# Minibinder design against a Spathaspora GSKIP domain-containing protein

This site on the GSKIP domain-containing protein from Spathaspora asks a binder to cover greasy and charged groups together. Its largely helical surface mixes leucines and aromatic rings with glutamates, glutamines and lysine, and covering a polar group costs it water that a new partner must make up for. All structures and binding effects described here are inferred by computation, not observed in experiments.

Target sequence: MDIDTQVYELTTIHKEYESFFPQCQLKLGNVSVAARSYSDNGELLPASKDNYIYIQTQEGIDLKVSVELRGWYQLGAPKKSYETFEGFMQAVSPSFQVKFGDELSNKLLQVLQQS

Starting binder, 67 residues: SLLQRLKDAAARFPDDELAQQLRRARSGEEAHRIIDAYYKSPGAKFNPRFMAILRRIVLRQLARNNQ

Backbone model:
Amino acid sequence: MDIDTQVYELTTIHKEYESFFPQCQLKLGNVSVAARSYSDNGELLPASKDNYIYIQTQEGIDLKVSVELRGWYQLGAPKKSYETFEGFMQAVSPSFQVKFGDELSNKLLQVLQQS
Amino acid sequence: SLLQRLKDAAARFPDDELAQQLRRARSGEEAHRIIDAYYKSPGAKFNPRFMAILRRIVLRQLARNNQ
């Protein structure tokens, strides 16, 4: 996975789920300088462990979550990966499942009341 | 209809317990009660791909309602 794809995936997930957690911070290492998506010889940089989402869950679990070709994984525990961010969070955080279900149910109710 | 879009999505997951329940729903209000009760049940198993699809259907309908 190249770094541009990694950053896109992390940014998209951060935007979608930042409100689900007491803390949810996008951490981008050297990509904050736009020209640094490429090496000095013009090659696109690979995915980096310096790019991740920091999450503190409602039950107080601290996670550094990143993504590459093999999927979503926690920094420091790279051997287990998940196809989706939701699958990763479901495996590590019971509070994520509760928050997801509550938000889905509330938004569905909102839709029904608007009809 | 919203109900039909939820049921069409559920048909793609024939072995998923929530999907099986949703296919029997007869109204949007019943689908809501099914989803709400399922996520509150202890030990419920969630399919992450199906969860994401349900969320997108509902969010898309909210966006349409805001037109």
């Amino acid at each position: 996975m190249d770094i541009d794809t990694q950053v896109y995936e992390l940014t998209t997930i951060h935007k979608e789920y930042e409100s689900f957690f007491p803390q949810c911070q996008l951490k981008l290492g050297n990509v904050s300088v736009a020209a640094r998506s490429y090496s000095d010889n013009g090659e696109l940089l690979p995915a980096s462990k310096d790019n991740y989402i920091y999450i503190q869950t409602q039950e107080g679990i601290d996670l550094k979550v990143s993504v590459e070709l093999r999927g979503w994984y926690q920094l420091g525990a790279p051997k287990k990966s998940y196809e989706t961010f939701e699958g990763f969070m479901q495996a590590v955080s019971p509070s994520f499942q509760v928050k997801f279900g509550d938000e889905l149910s509330n938004k569905l109710l909102q839709v029904l009341q608007q009809s | 209809s919203l109900l039909q879009r939820l049921k069409d999505a559920a048909a793609r997951f024939p072995d998923d317990e929530l999907a099986q329940q949703l296919r029997r729903a007869r109204s949007g209000e019943e689908a809501h009660r099914i989803i709400d009760a399922y996520y509150k049940s202890p030990g419920a198993k969630f399919n992450p791909r199906f969860m994401a699809i349900l969320r997108r259907i509902v969010l898309r309908q909210l966006a349409r309602n805001n037109q």

The binder engages mainly through its third and fourth helices. On helix 3, His32 and Asp36 hydrogen-bond to the target's Ser105, while Ile35 and Tyr39 rest against target Leu104. After a loop bearing Phe46, helix 4 runs from the target's Glu86 past Phe100 and Leu108 to Gln114. Each candidate is made from the running best and compared with it.

## I35D + R55K

The candidate I35D + R55K ranks lower than the starting design. On binder helix 3, Asp35 still touches the target's Leu104, but offers a carboxylate where isoleucine offered hydrocarbon. On helix 4, Lys55 keeps arginine's salt bridge to target Glu16 and adds a hydrogen bond to Tyr17, while losing Glu103 and Phe20. Either replacement could be responsible.

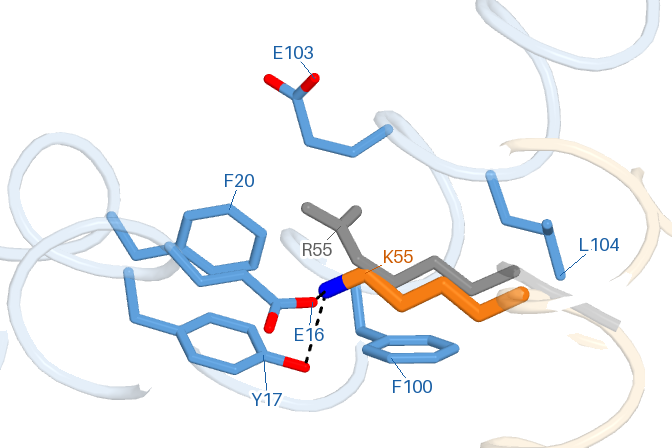
R55K near target Glu16, Tyr17, Phe20 and Glu103, with the old side chain gray, the new one orange and target residues blue. In every panel, a dashed line is a polar contact in that particular model; the text follows the consensus of the predictions, so the two can differ.

## G28I

Predicted affinity is essentially unchanged by G28I. Binder Gly28, on helix 3, only grazes the target's Leu112, and isoleucine makes a proper nonpolar contact with it. Elsewhere, binder Arg55 loses its salt bridge to target Glu103. The added contact brings no net benefit, and glycine stays.

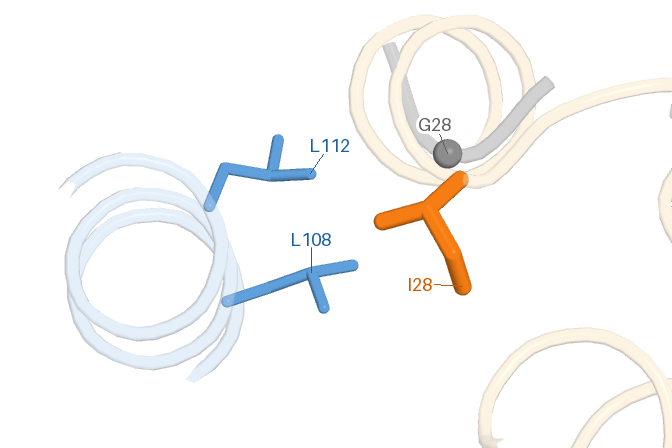
G28I beside target Leu108 and Leu112.

## A52F + V58K

A52F + V58K is computed to be strongly unfavorable. Both positions lie on binder helix 4, where Ala52 lightly brushes the target's Glu86 and Phe100, and Val58 nestles among Leu104, Lys107 and Leu108. The candidate cannot be placed reliably on the target, so its contacts are unknown. Crowding by the ring and a charge among the leucines are both plausible causes.

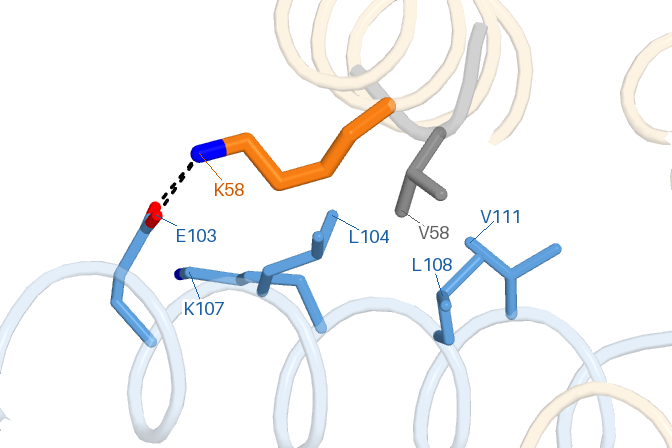
V58K with target Leu104, Lys107 and Leu108.

## Y39E + F46L

Y39E + F46L brings a large predicted loss. Binder Tyr39 spans the target's Phe100, Gly101 and Leu104, whereas glutamate reaches only Gly101. In the binder's loop, Leu46 retains contact with target Gln97 but lacks the backbone hydrogen bond that Phe46 makes to Gln90. Removing both rings probably strips away nonpolar cover, though their shares cannot be separated.

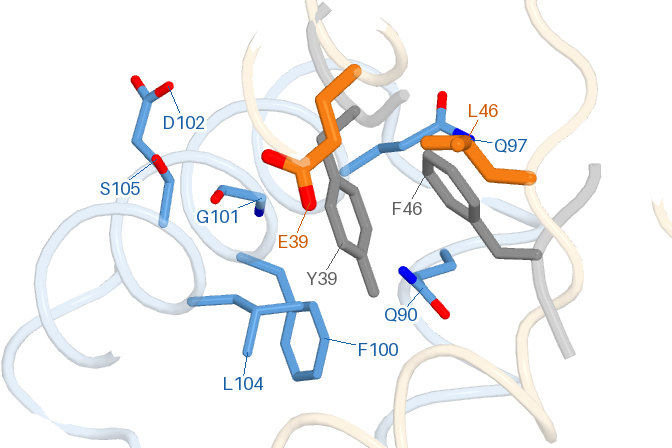
Y39E + F46L around target Gln90, Gln97, Phe100, Gly101 and Leu104.

## A44L + R55K

With A44L + R55K, predicted affinity falls. In the binder's loop, leucine at 44 skims the target's Gln97 just as alanine does. Binder Lys55 forms salt bridges to target Glu16 and Glu86 and a hydrogen bond to Tyr17, but again gives up Phe20 and Glu103. Since position 44 changes so little at the interface, lysine is the likelier cause.

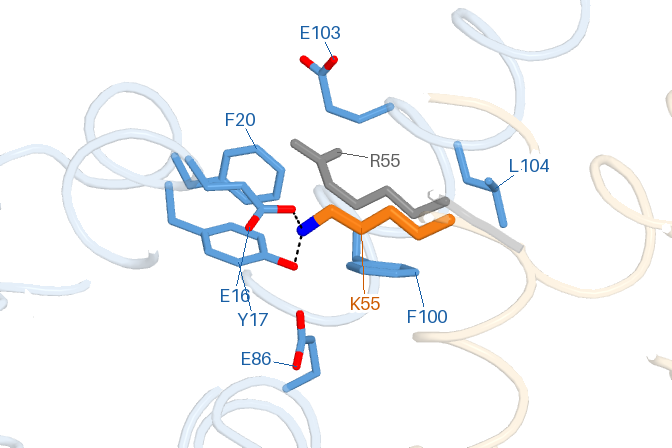
R55K among target Glu16, Tyr17, Phe20, Glu86 and Phe100.

## L2M

L2M ranks level with the running best. Leu2, on binder helix 1, touches the target's Val111, and the longer, flexible methionine also reaches Leu108. One nonpolar side chain seems as serviceable as the other, so leucine is kept.

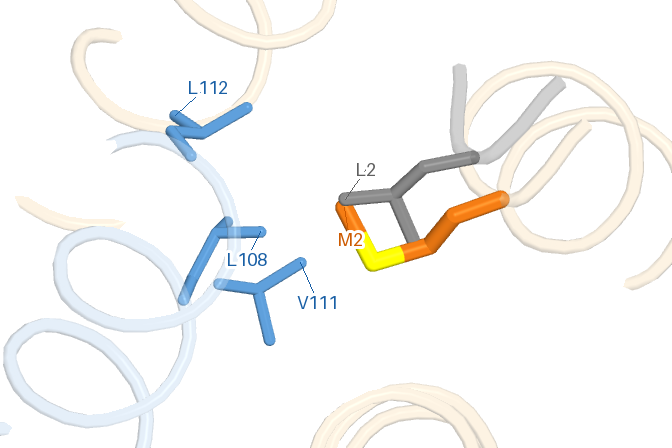
L2M next to target Leu108 and Val111.

## L6M

The computed effect of L6M is neutral. Also on binder helix 1, methionine turns a glancing approach to the target's Leu108 into real contact. Meanwhile binder Tyr39 loses target Phe100 and binder Leu62 loses target Lys107, which may offset the addition. Leu6 remains.

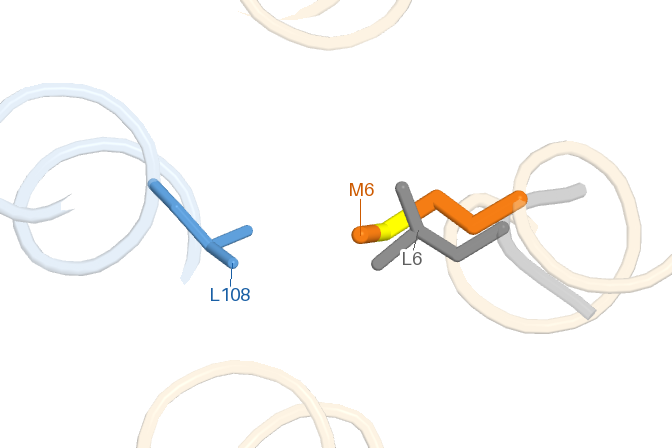
L6M facing target Leu108.

## F46Q + R55G

F46Q + R55G is expected to reduce affinity sharply. Binder Gln46 stays against the target's Gln97, without the backbone hydrogen bond to Gln90. Glycine at 55 abandons arginine's salt bridges and its contacts with target Phe20 and Phe100, leaving only a faint approach to Leu104. Glycine also tends to destabilize helices, so both fold and interface may suffer.

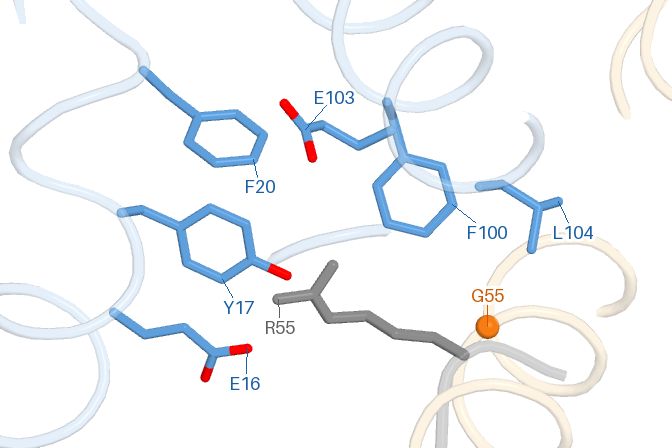
R55G with target Glu16, Phe20, Phe100, Glu103 and Leu104.

## R55K + N65R

The pair R55K + N65R is computed to be unfavorable. Near the binder's C-terminus, Arg65 trades asparagine's hydrogen bond to the target's Gln114 for contact with Val111 and Ser115. Binder Lys55 again bonds to target Glu16 and Tyr17 while missing Phe20 and Glu103. Its recurrence in lower-ranking candidates suggests that keeping the positive charge is not enough, although it is never tested alone.

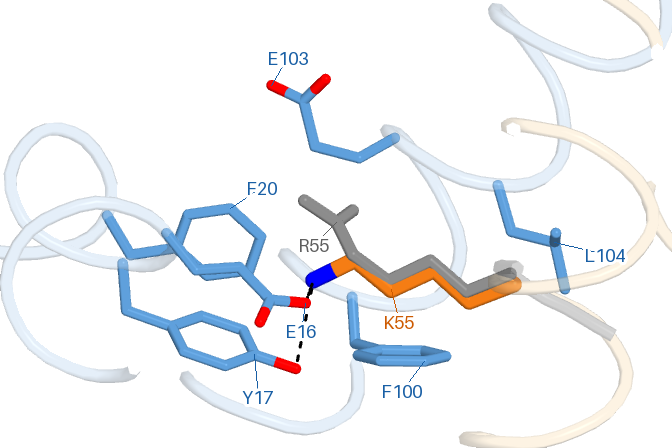
R55K beside target Glu16, Tyr17, Phe20 and Phe100.

## Y39F

Y39F yields a predicted gain and becomes the running best. Without its hydroxyl, the binder's ring still covers target Phe100 and Gly101, and now meets Gln97 in place of Leu104. Nearby, binder Phe46 adds contacts with target Glu86, Phe96 and Phe100. Shedding a polar group may let both rings settle more snugly. Binder Arg55 loses its salt bridges to target Glu16 and Glu103, which hints that they are dispensable.

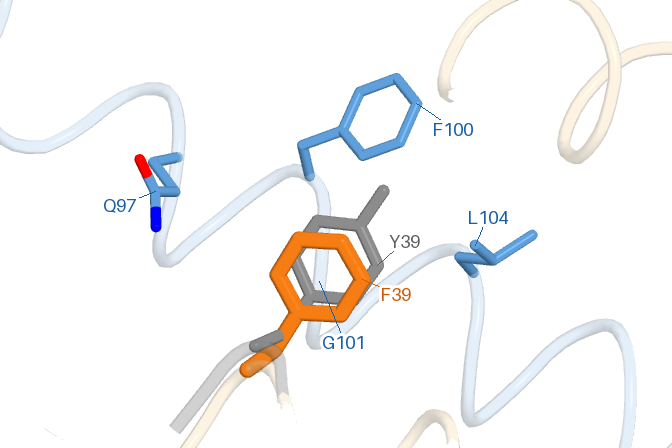
Y39F against target Gln97, Phe100, Gly101 and Leu104.

## M51P + V58D

M51P + V58D ranks far below the new running best. Proline at binder position 51 still touches the target's Phe100, as methionine does, but removes a backbone hydrogen-bond donor from helix 4. Binder Asp58 holds no lasting contact where valine meets target Leu104, Lys107 and Leu108. A strained helix and a carboxylate that prefers water could both contribute.

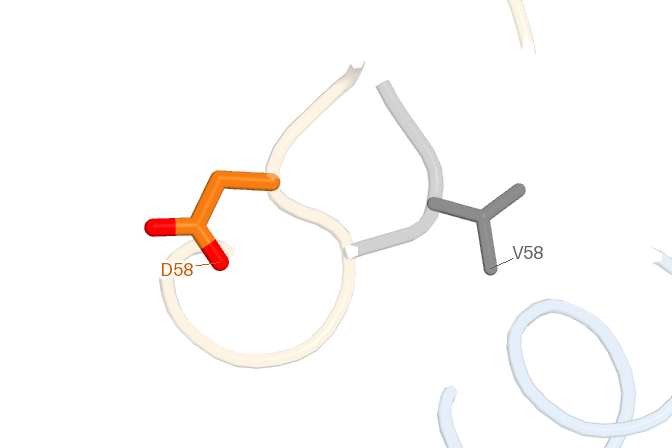
V58D with the old binder overlaid on the new pose, where no target residue is near enough to draw.

## L2V + M51F

L2V + M51F leaves predicted affinity about where it was. Binder Val2 touches the target's Leu108 as well as Val111, and Phe51 takes over methionine's contact with target Phe100. Both positions appear to tolerate another hydrophobic shape, but neither replacement is carried forward.

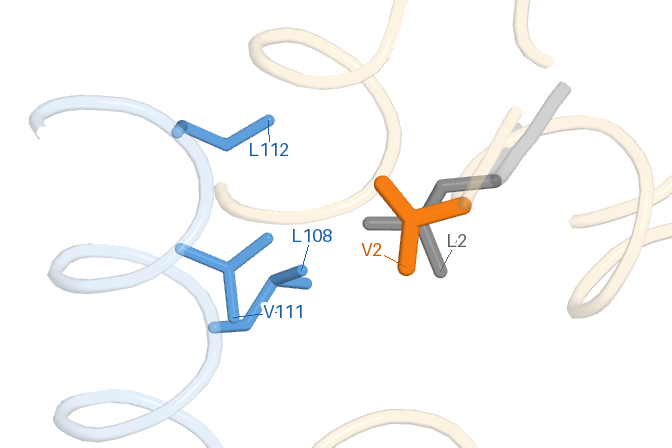
L2V near target Leu108, Val111 and Leu112.

## V58F

On its own, V58F produces a predicted loss. The binder's new ring touches the same target residues as valine: Leu104, Lys107 and Leu108. Farther away, binder Phe39 loses target Gln97 and Phe100, although binder Arg55 regains its salt bridge to target Glu16. The ring may be too bulky for this spot, shifting how the binder sits.

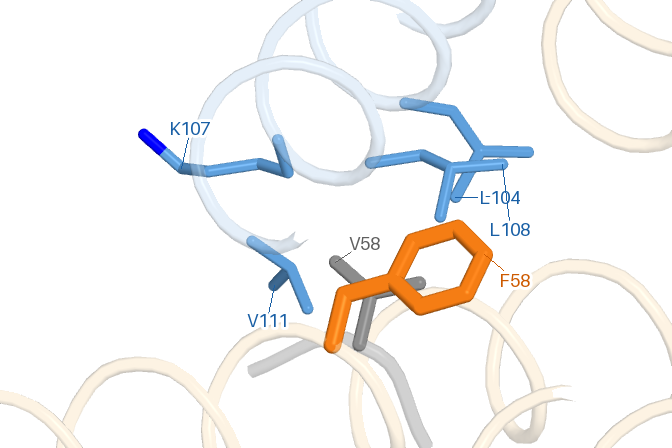
V58F among target Leu104, Lys107 and Leu108.

## P48N + L62F

Predicted affinity drops with P48N + L62F. Early in binder helix 4, Pro48 lies against the target's Glu86 and Gly87, and asparagine keeps only Gly87. Binder Phe62 matches leucine's contacts with target Lys107, Gln110 and Val111. The binder's loop also loses the backbone hydrogen bond from Ala44 to target Gln97. Proline's rigidity may help position that region, but its role is not isolated.

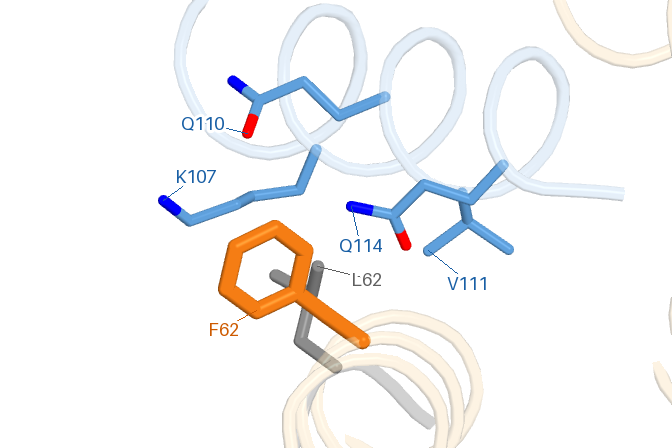
L62F with target Lys107, Gln110 and Val111.

## F39M + V58F

F39M + V58F is expected to reduce affinity. Binder Met39 reaches only the target's Gly101, dropping Gln97 and Phe100, and binder Phe46 loses target Glu86, Phe96 and Phe100. Phe58 again keeps valine's partners. Methionine looks like a thinner cover than the ring, but V58F ranks lower by itself, so any separate cost is uncertain.

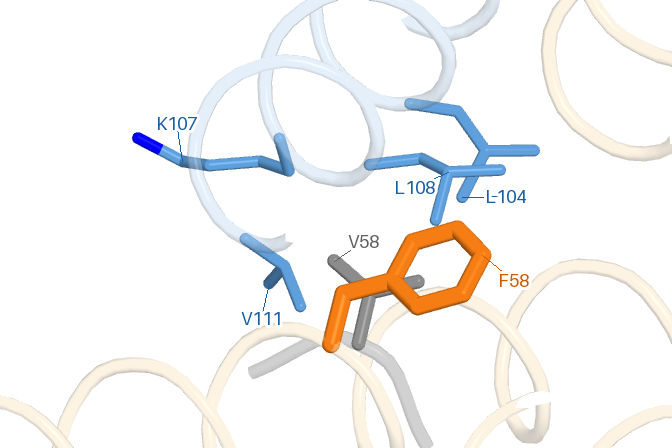
V58F beside target Leu104, Lys107, Leu108 and Val111.

## L59P

For L59P, predicted affinity falls steeply. Binder Leu59 leans on the target's Lys107, whereas proline makes no persistent contact. A turn along, binder Leu62 also loses target Lys107 and Gln110. Proline probably kinks helix 4, spreading the damage beyond its own position.

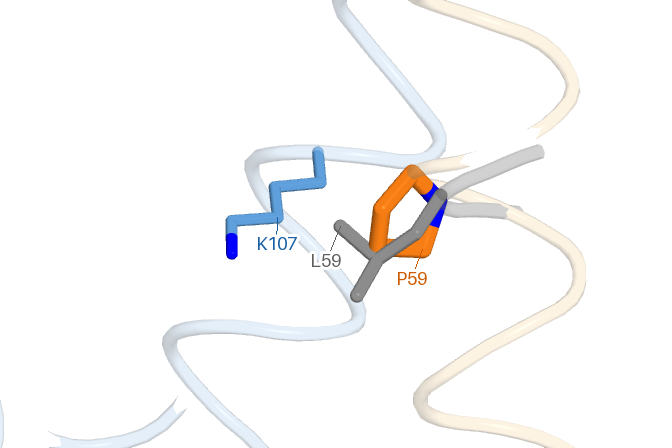
L59P opposite target Lys107.

## R49T + R55L

R49T + R55L is expected to enhance affinity, and both replacements enter the running best. Binder Thr49 gives up arginine's salt bridge to the target's Glu83 and only brushes Thr84. Binder Leu55 loses a hydrogen bond to the backbone of target Glu16 but preserves contact with Tyr17, Phe20 and Phe100. Binder Arg56 and Leu59 now reach that glutamate.

Leucine plausibly suits the aromatic cluster because it covers the rings without bringing in a charge, and it keeps the Phe20 contact that lysine and glycine lack. Still, the gain belongs to the pair, since neither replacement is tried alone.

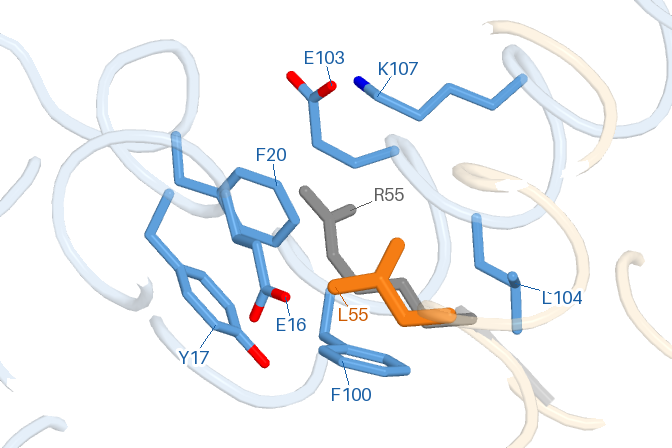
R55L amid target Glu16, Tyr17, Phe20 and Phe100.

## E29Q

E29Q makes no appreciable difference to predicted affinity. On binder helix 3, glutamate and glutamine alike make only fleeting contact with the target's Leu112. Charge seems to matter little at this fringe position, and Glu29 stays.

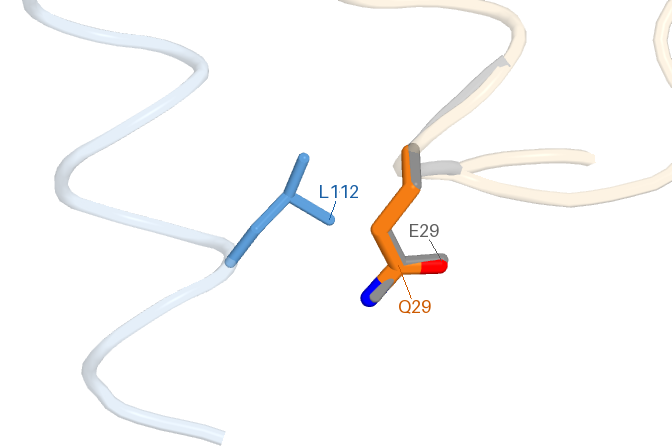
E29Q near target Leu112.

## L2R + Q61N

The candidate L2R + Q61N ranks lower. Binder Arg2 keeps leucine's contact with the target's Val111 and adds a hydrogen bond to its backbone. On helix 4, the shorter Asn61 touches Val111 as glutamine does, while binder Arg56 loses contact with target Glu16. A charge beside nonpolar surface may cost more than the new bond returns, but the contacts do not settle the cause.

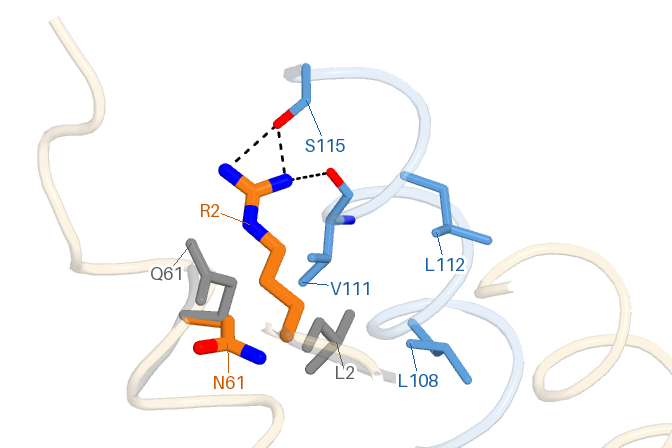
L2R + Q61N around target Leu108, Val111, Leu112 and Ser115.

## What this target wants from a binder

The best design overall carries Y39F + R49T + R55L. It ranks far higher than the starting binder, and its interface is predicted with confidence.

Final sequence: SLLQRLKDAAARFPDDELAQQLRRARSGEEAHRIIDAYFKSPGAKFNPTFMAILLRIVLRQLARNNQ

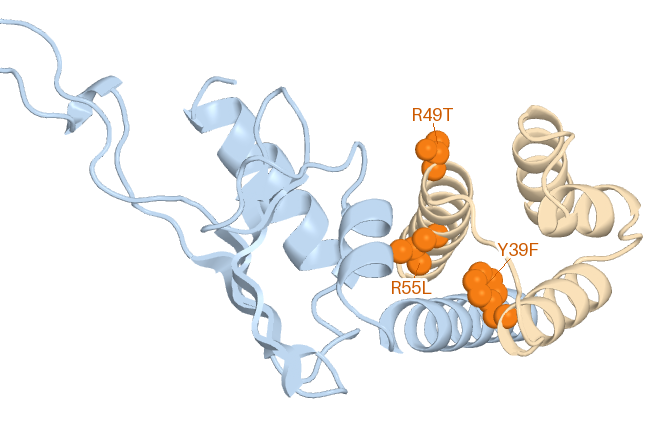
The final complex, with the target pale blue, the binder pale orange and side chains that differ from the start as orange spheres.

The predictions favor a well-fitted nonpolar center. Binder position 39 does best with phenylalanine over the target's Phe100 and Gly101, the only gain traced to a single replacement. Leucine at 55, introduced with Thr49, faces target Tyr17, Phe20 and Phe100. Position 58 favors compact valine against target Leu104, Lys107 and Leu108. Binder Ile35, Phe46, Pro48, Met51, Leu54, Leu59 and Leu62 complete this surface, with phenylalanine apparently acceptable at 51.

Polar contacts surround that center in the final model. Binder His32 and Asp36 hydrogen-bond to the target's Ser105, the backbone of binder Ala44 to Gln97, and binder Asn65 to Gln114. Binder Arg56 forms salt bridges with target Glu16 and Glu86. None of these is tested by a lone replacement, so their individual worth is unknown.

The predictions argue against proline at 59 and extra bulk at 58. Less directly, because the evidence comes from paired replacements, they disfavor charges at 35, 39 and 58, lysine or glycine at 55, proline at 51 and loss of the ring at 46. Extra nonpolar contact from binder positions 2, 6 and 28 leaves predicted affinity flat, so the fit of the center appears to matter more than widening its edge.